Nanobody edits against a DUF2299 domain-containing protein

An aspartate in a short, acidic loop marks this site on the target, a DUF2299 domain-containing protein from unclassified Nitrososphaerota. The binder was a 113-residue nanobody. Nothing was measured: all structures and outcomes here were computed.

Target sequence: MSGEERKERLSRLLSESDDWQKTRTDIDGVLLVKMPQYKSRPPTLALEINPIDATGSSTKKRGIVIRSSEELSTISQIVSDPRLAELAASMDSVNPATSGPKKSADVFRV

Starting nanobody: QVQLQESGGGLVQAGGSLRLSCAASGNTSGILVMGWYRQAPGKEREFVAAITRVGRTAYADSVKGRFTISRDNAKNTVYLQMNSLKPEDTAVYYCASGQKRYWGQGTQVTVSS

Folding the sequences together gives this model.
Amino acid sequence: MSGEERKERLSRLLSESDDWQKTRTDIDGVLLVKMPQYKSRPPTLALEINPIDATGSSTKKRGIVIRSSEELSTISQIVSDPRLAELAASMDSVNPATSGPKKSADVFRV
Amino acid sequence: QVQLQESGGGLVQAGGSLRLSCAASGNTSGILVMGWYRQAPGKEREFVAAITRVGRTAYADSVKGRFTISRDNAKNTVYLQMNSLKPEDTAVYYCASGQKRYWGQGTQVTVSS
């Protein structure tokens, strides 16, 4: 899809979608959201990042709303920090063990 | 765009085992979930198993305990290990990804008694 074709399709989505309507993209876990007018701000499109489970369903009631390419760039830098990955792994090691669905290699400990 | 290529289908006796592979190529960066569906003649396509990039899985009740899905992220490949096969497992098995946006051509699995 060309950049001009994409812009035309996004403009149509913005004009034709209902407020808060979510549209799936071809990137797993990424939705386009029609944001309504708020005070002096006109309606806009935003991205929502909401992880999906193995069935393809969103795992969070609310995902991360990204309103601009600059905001996306900032969030990308934050989530790519290897220290954040280490922090998350450490967090997992101190959290209580849980039952239920996990990676297929995980073993439920009684 | 993403292309999916299945392999590993064939004829096997009931009680036997078979391993299917699905290799993904193209722009796979936006693919977080890959999985398997199957379709027997005259029936609707049904979910079999799926796996996320971090290894979380889901299985249809009819295959739990017999089938195991796994993935190799470096190869962009998912595998379906099918054990204790039954004639009812006979179907064309399809690989799917991108929340079912992309499908392979399918591989035939035939389980004889």

Numbering is sequential along each chain, with no antibody scheme applied. The aspartate, target Asp28, lies in a loop running from Thr25 to Gly29, and a second loop, Ile52 to Gly56, forms the other side of the site. At the start, the nanobody's CDR1 hydrogen-bonded to Asp28 through the backbone of Gly30, Leu32 and Val33, while CDR2 rested on target Asp53 and Ala54. Edits always refer to the nanobody, and each variant was compared with the parent sequence, meaning the best design up to that point.

Predicted affinity following Q99F, with the parent sequence as reference, decreased sharply. Gln99 in CDR3 had lain against target Arg24 and Ile52 and hydrogen-bonded to the backbone of Gly56. The variant could not be placed reliably on the target. A phenyl ring is bulkier and cannot form that bond, and either change may have mattered.

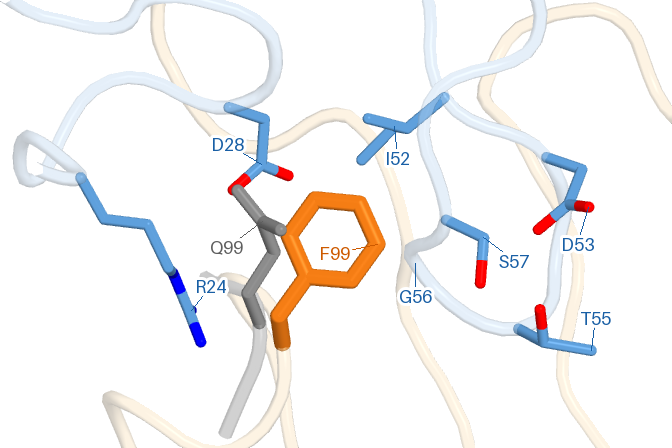
Q99F laid onto the earlier design's pose near target Arg24, Ile52 and Gly56, with the old side chain gray, the new one orange and target residues blue. The close-ups each come from a single predicted structure, whose polar contacts are dashed; only those that persist from model to model count as bonds in the text.

Judged against the parent sequence, V33I+R101K conferred diminished predicted binding. Val33 had packed against target Ile52 and Ala54, and Arg101 in CDR3 against Asp26. Both edits were conservative, adding a carbon at one position and keeping the charge at the other, yet the binding mode became uncertain. Their effects could not be separated.

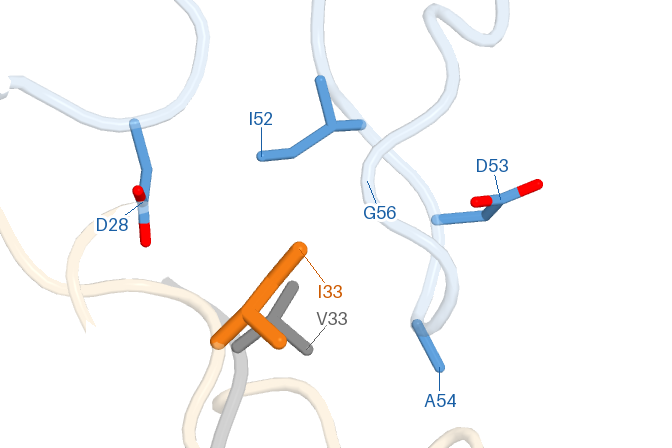
V33I near target Asp28, Ile52 and Ala54.

Grafting G98N onto the parent sequence loosened its modelled grip. Gly98 in CDR3 had only grazed target Asp28, and with asparagine there was no dependable model of the complex. Glycine may have been needed for its small size or for the backbone shapes it permits.

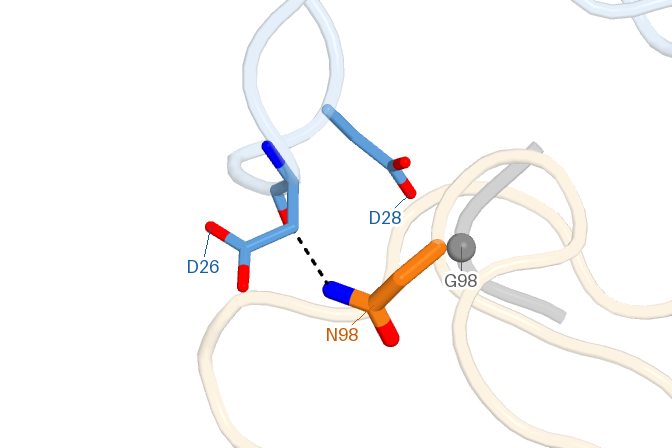
G98N beside target Asp26 and Asp28.

Computed affinity after T57I+A58K fell below that of the parent sequence. These CDR2 residues had been peripheral, both brushing target Ala54 and Ala58 also reaching Thr55. With larger side chains at both, the nanobody's position was unresolved, a loss that such light contacts did little to explain.

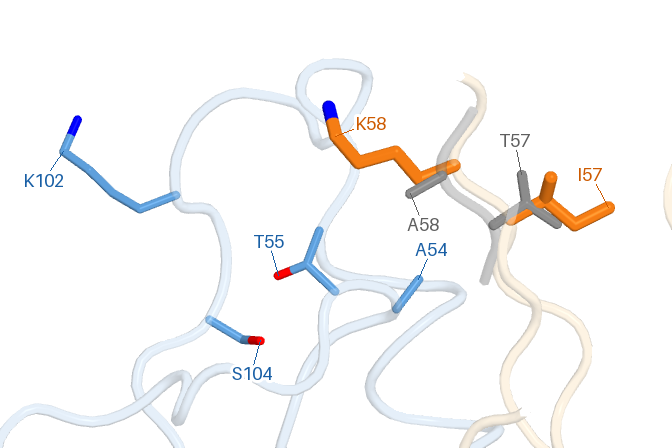
T57I+A58K near target Ala54, Thr55 and Lys102.

Compared with the parent sequence, G98L conferred greatly diminished predicted binding. Leucine put a branched, hydrophobic group where glycine had skimmed target Asp28, and no trustworthy arrangement emerged. Since polar asparagine had also fared poorly, having a side chain at all looked like part of the problem.

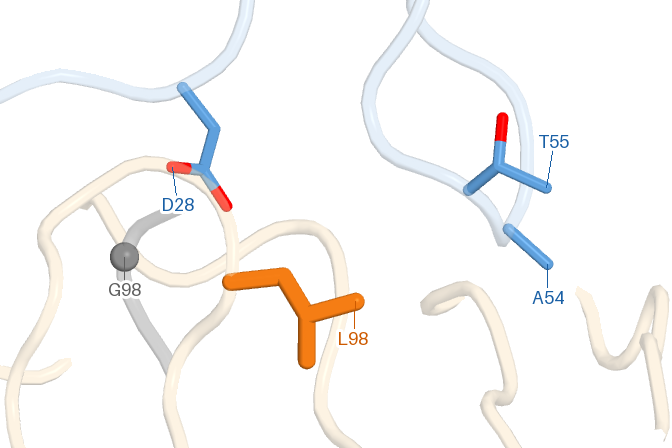
G98L laid onto the earlier design's pose near target Asp28, Ala54 and Thr55.

Adding L32H+R101Y to the parent sequence improved its modelled grip. His32 in CDR1 kept leucine's backbone hydrogen bond and packing with target Asp28. Tyr101 lay against both Thr25 and Asp26, whereas arginine had packed only against Asp26. The nanobody also shifted: its Gly98 backbone now bonded to Asp28, and its Gln99 gave up target Gly56 for the backbone of Thr25 and Ile27. The broad ring may have helped seat CDR3 along the acidic loop, although this variant could not divide the credit. Both edits were carried forward.

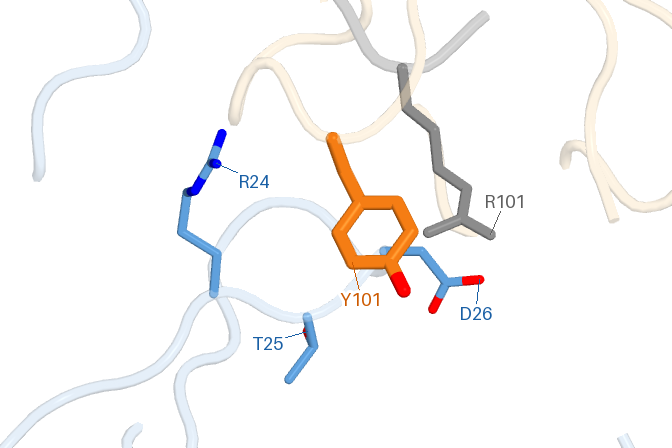
R101Y beside target Arg24, Thr25 and Asp26.

Predicted affinity following G30Q+G98R, relative to the new parent sequence, dropped steeply. Both glycines had hydrogen-bonded to target Asp28 through their backbones, and the variant had no well-defined placement. Arginine might seem suited to an acidic loop, but long side chains at these positions plausibly obstructed the close approach that backbone bonds need.

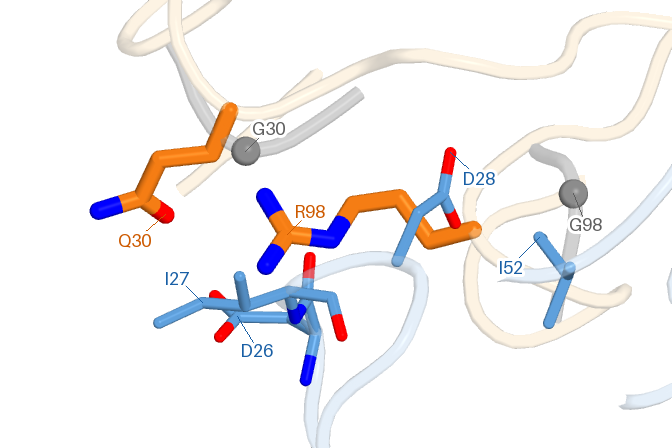
G30Q+G98R laid onto the earlier design's pose near target Asp26, Ile27 and Asp28.

Judged against the parent sequence, H32L+Q99L conferred much weaker computed binding. His32 had rested on target Asp28, while the Gln99 side chain had bonded to the backbone of Thr25, Ile27, Gly29 and Val30. The variant could not be docked with any certainty. Leucine at 32 had been tolerated at the start, so losing the glutamine amide was the likelier cause, though it was not isolated here.

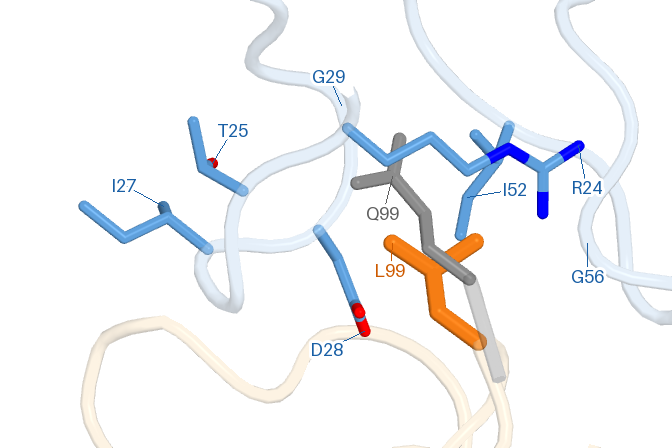
Q99L among target Arg24, Thr25, Ile27, Asp28 and Gly29.

Grafting A50G onto the parent sequence tightened its predicted grip. Ala50 in CDR2 had packed against target Ala54. Glycine made only marginal contact there, but nanobody Ala58 now packed against Ala54. Removing a methyl group may have let that target loop settle more closely against CDR2. The edit joined L32H+R101Y in the parent sequence.

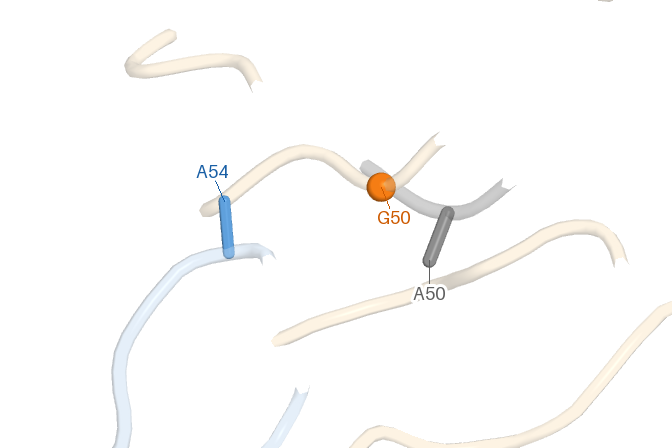
A50G beside target Ala54.

Modelled affinity following G98S, with this updated parent sequence as reference, decreased. Ser98 packed against target Asp26 and bonded to its backbone, replacing glycine's bond to Asp28. Meanwhile, nanobody Gln99 lost its bonds to Thr25 and Ile27 and its packing on Asp28. Even a small side chain appeared to move CDR3 out of register.

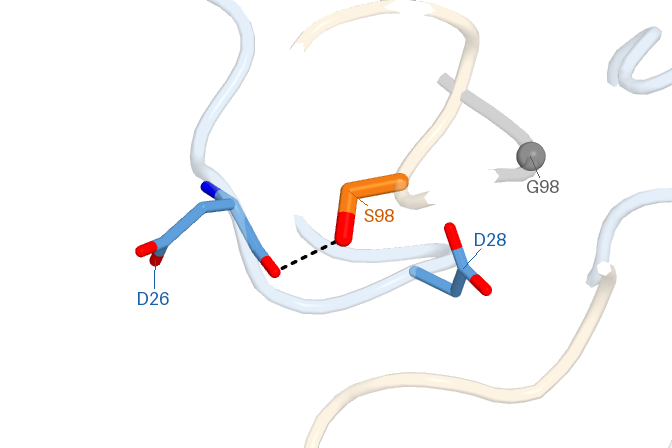
G98S near target Asp26 and Asp28, with the old binder laid onto the new pose.

Set against the parent sequence, R56K+Y101Q conferred diminished predicted binding. Lys56 in CDR2 brushed target Ala54 just as arginine had. Gln101 kept tyrosine's contact with Asp26 but no longer packed against Thr25. That pointed toward the missing ring, without excluding an effect at 56.

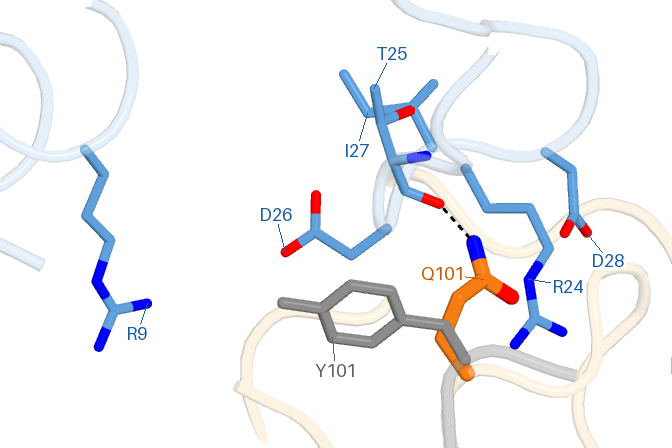
Y101Q near target Arg24, Thr25 and Asp26.

Introducing R56D+G98F into the parent sequence greatly loosened its computed grip. Asp56 reversed the charge but kept the same faint contact with target Ala54. Phe98 lay against target Gly56 instead of bonding to Asp28, and nanobody Gln99 lost hydrogen bonds to Arg24, Thr25 and Ile27. The disturbance resembled that seen with serine at 98, though the charge reversal may have contributed.

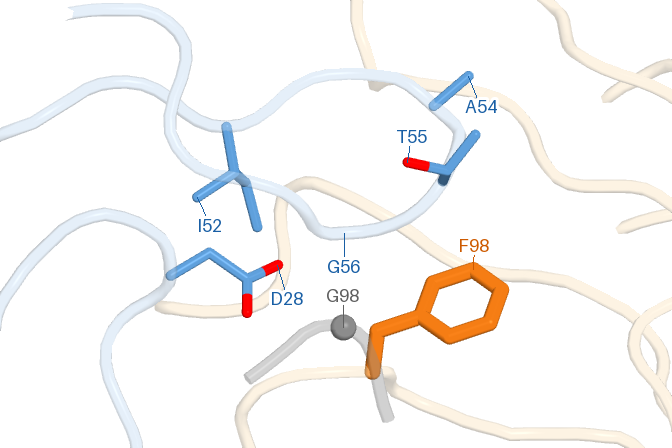
G98F near target Asp28, Ala54 and Gly56.

Predicted affinity after Y101R was lower than for the parent sequence. The restored arginine formed a salt bridge with target Asp28 and bonded to the backbone of Thr25 and Asp26, but it lost tyrosine's packing on Thr25 and came near the like charge of Arg24. Nanobody Gly98 switched its bond from Asp28 to Arg24, and Gln99 traded Thr25 and Ile27 for target Gly56. The salt bridge apparently did not make up for the rearrangement. This lone reversion showed that Tyr101 contributed in its own right.

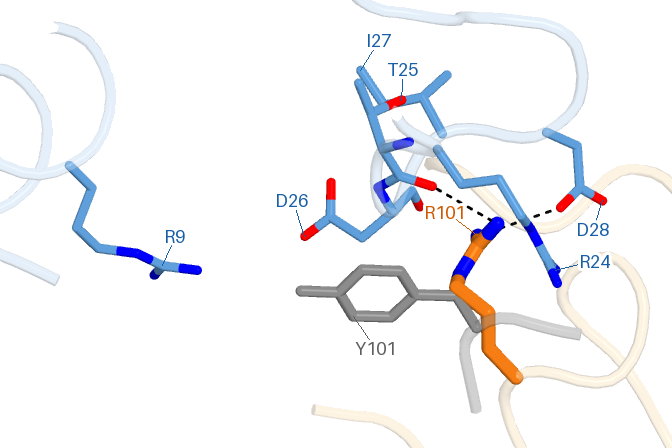
Y101R among target Arg24, Thr25, Asp26 and Asp28.

Judged against the parent sequence, I31F+R56Y conferred poorer modelled binding. Ile31 in CDR1 had grazed target Asp28, and phenylalanine only added a glancing contact with Asp26. Tyr56 packed against target Lys103, outside the main site, in place of arginine's light touch on Ala54. These contacts did not explain the decline.

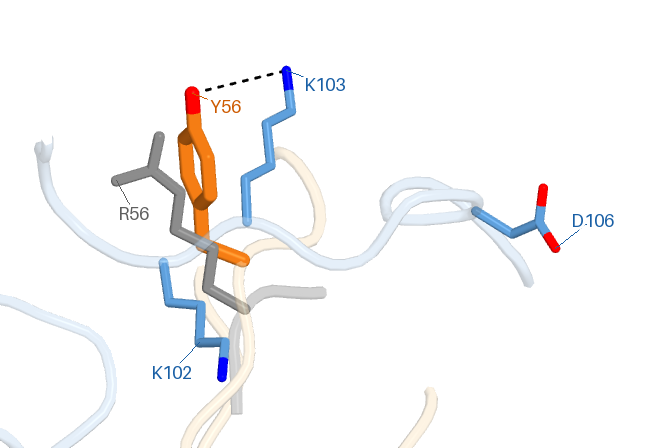
R56Y near target Lys102, Lys103 and Asp106.

Grafting I31M onto the parent sequence left its predicted grip essentially unchanged. Methionine, like isoleucine, only skimmed target Asp28, so exchanging these hydrophobic side chains probably altered little at the interface. The parent sequence kept Ile31.

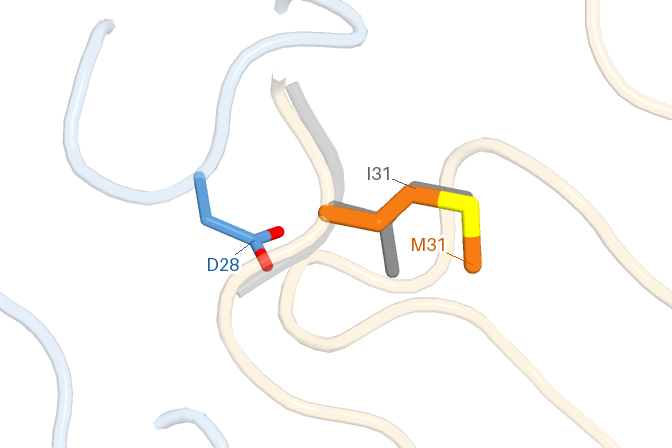
I31M beside target Asp28.

Computed affinity following Q99G+Y101R fell far below that of the parent sequence. Gly99 retained the backbone bonds to target Arg24 and Asp28, but the side-chain bonds to Thr25, Ile27, Gly29 and Val30 were gone. Arg101 packed only against Asp26. Nanobody Gly98 and Lys100 lost their bonds to Asp28 and Arg24, respectively, while Val33 gained contact with Asp53. The loss exceeded that from Y101R alone, supporting a role for the glutamine side chain.

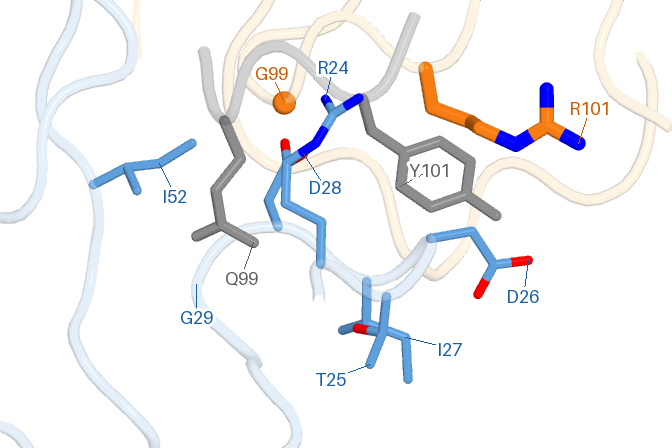
Q99G+Y101R along target residues Arg24 to Gly29 and near Ile52.

Relative to the parent sequence, G50K conferred severely diminished predicted binding. Gly50 had sat at the edge of contact with target Ala54, and with lysine the complex could not be modelled reliably. A long, charged side chain probably did not fit where even alanine had been less favorable.

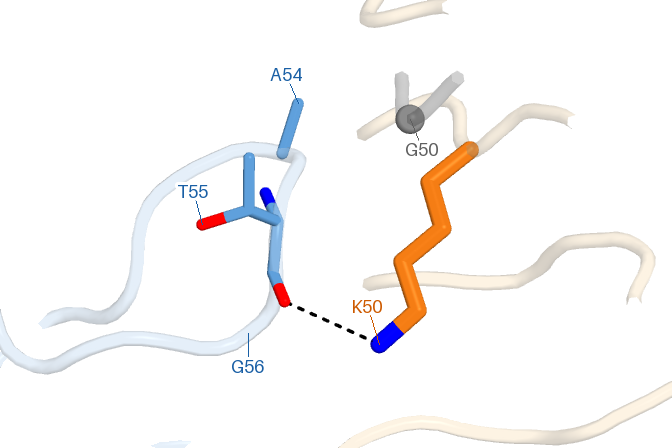
G50K near target Ala54, Thr55 and Gly56.

Grafting G50P onto the parent sequence greatly loosened its modelled grip. Pro50 packed against target Ala54, but nanobody Ala58 lost its own contact there and Gly98 lost its bond to Asp28. As with alanine, filling this space seemed to cost a better fit elsewhere, and proline may also have distorted the backbone.

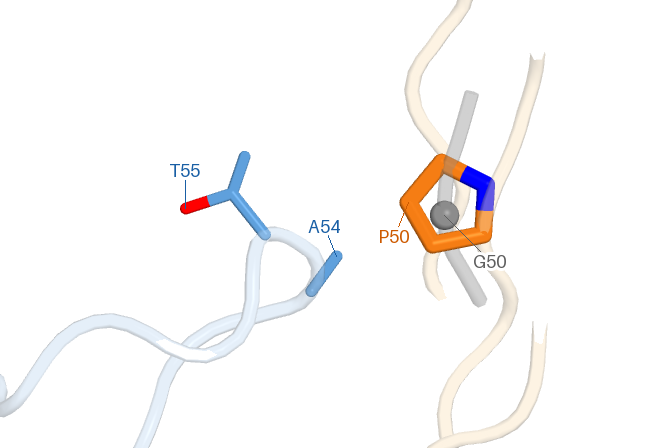
G50P beside target Ala54 and Thr55.

The best design overall carried L32H+A50G+R101Y. It was predicted to bind far better than the starting nanobody, and its interface was modelled with confidence.

Final nanobody: QVQLQESGGGLVQAGGSLRLSCAASGNTSGIHVMGWYRQAPGKEREFVAGITRVGRTAYADSVKGRFTISRDNAKNTVYLQMNSLKPEDTAVYYCASGQKYYWGQGTQVTVSS

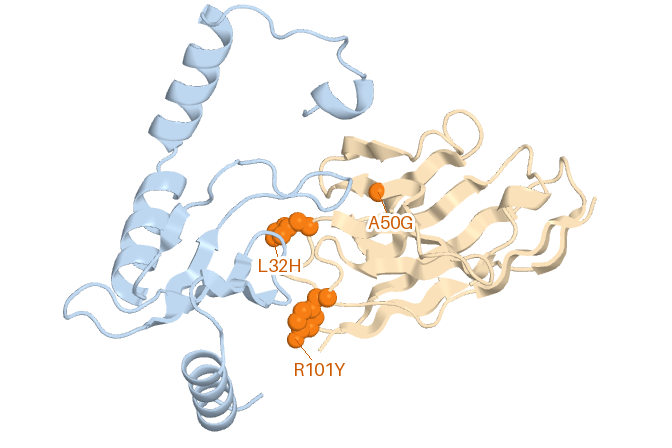
The final complex, with the target pale blue, the binder pale orange and side chains that differ from the start as orange spheres.

The predictions favored a binder that met target Asp28 with its backbone, through positions 30, 32, 33, 98 and 99. At 98 they favored glycine, and every variant with a side chain there fared worse. At 99 they favored glutamine, whose amide bonded to the target backbone in and beside the acidic loop. At 101 an aromatic ring across target Thr25 and Asp26 was preferred to arginine, even when arginine made a salt bridge. Nanobody Lys100 and Tyr102 completed this edge at Arg24 and Asp26. His32 was compatible with the site, but its separate value remained unknown.

At the second target loop, the predictions favored glycine at binder position 50, with Val33, Thr52 and Ala58 around target Ala54 and framework Phe47 against Thr55. Position 31 accepted methionine without gain. The changes to avoid were side chains at 50 or 98, removal of the amide at 99, and trading the ring at 101 for a positive charge merely because the site is acidic.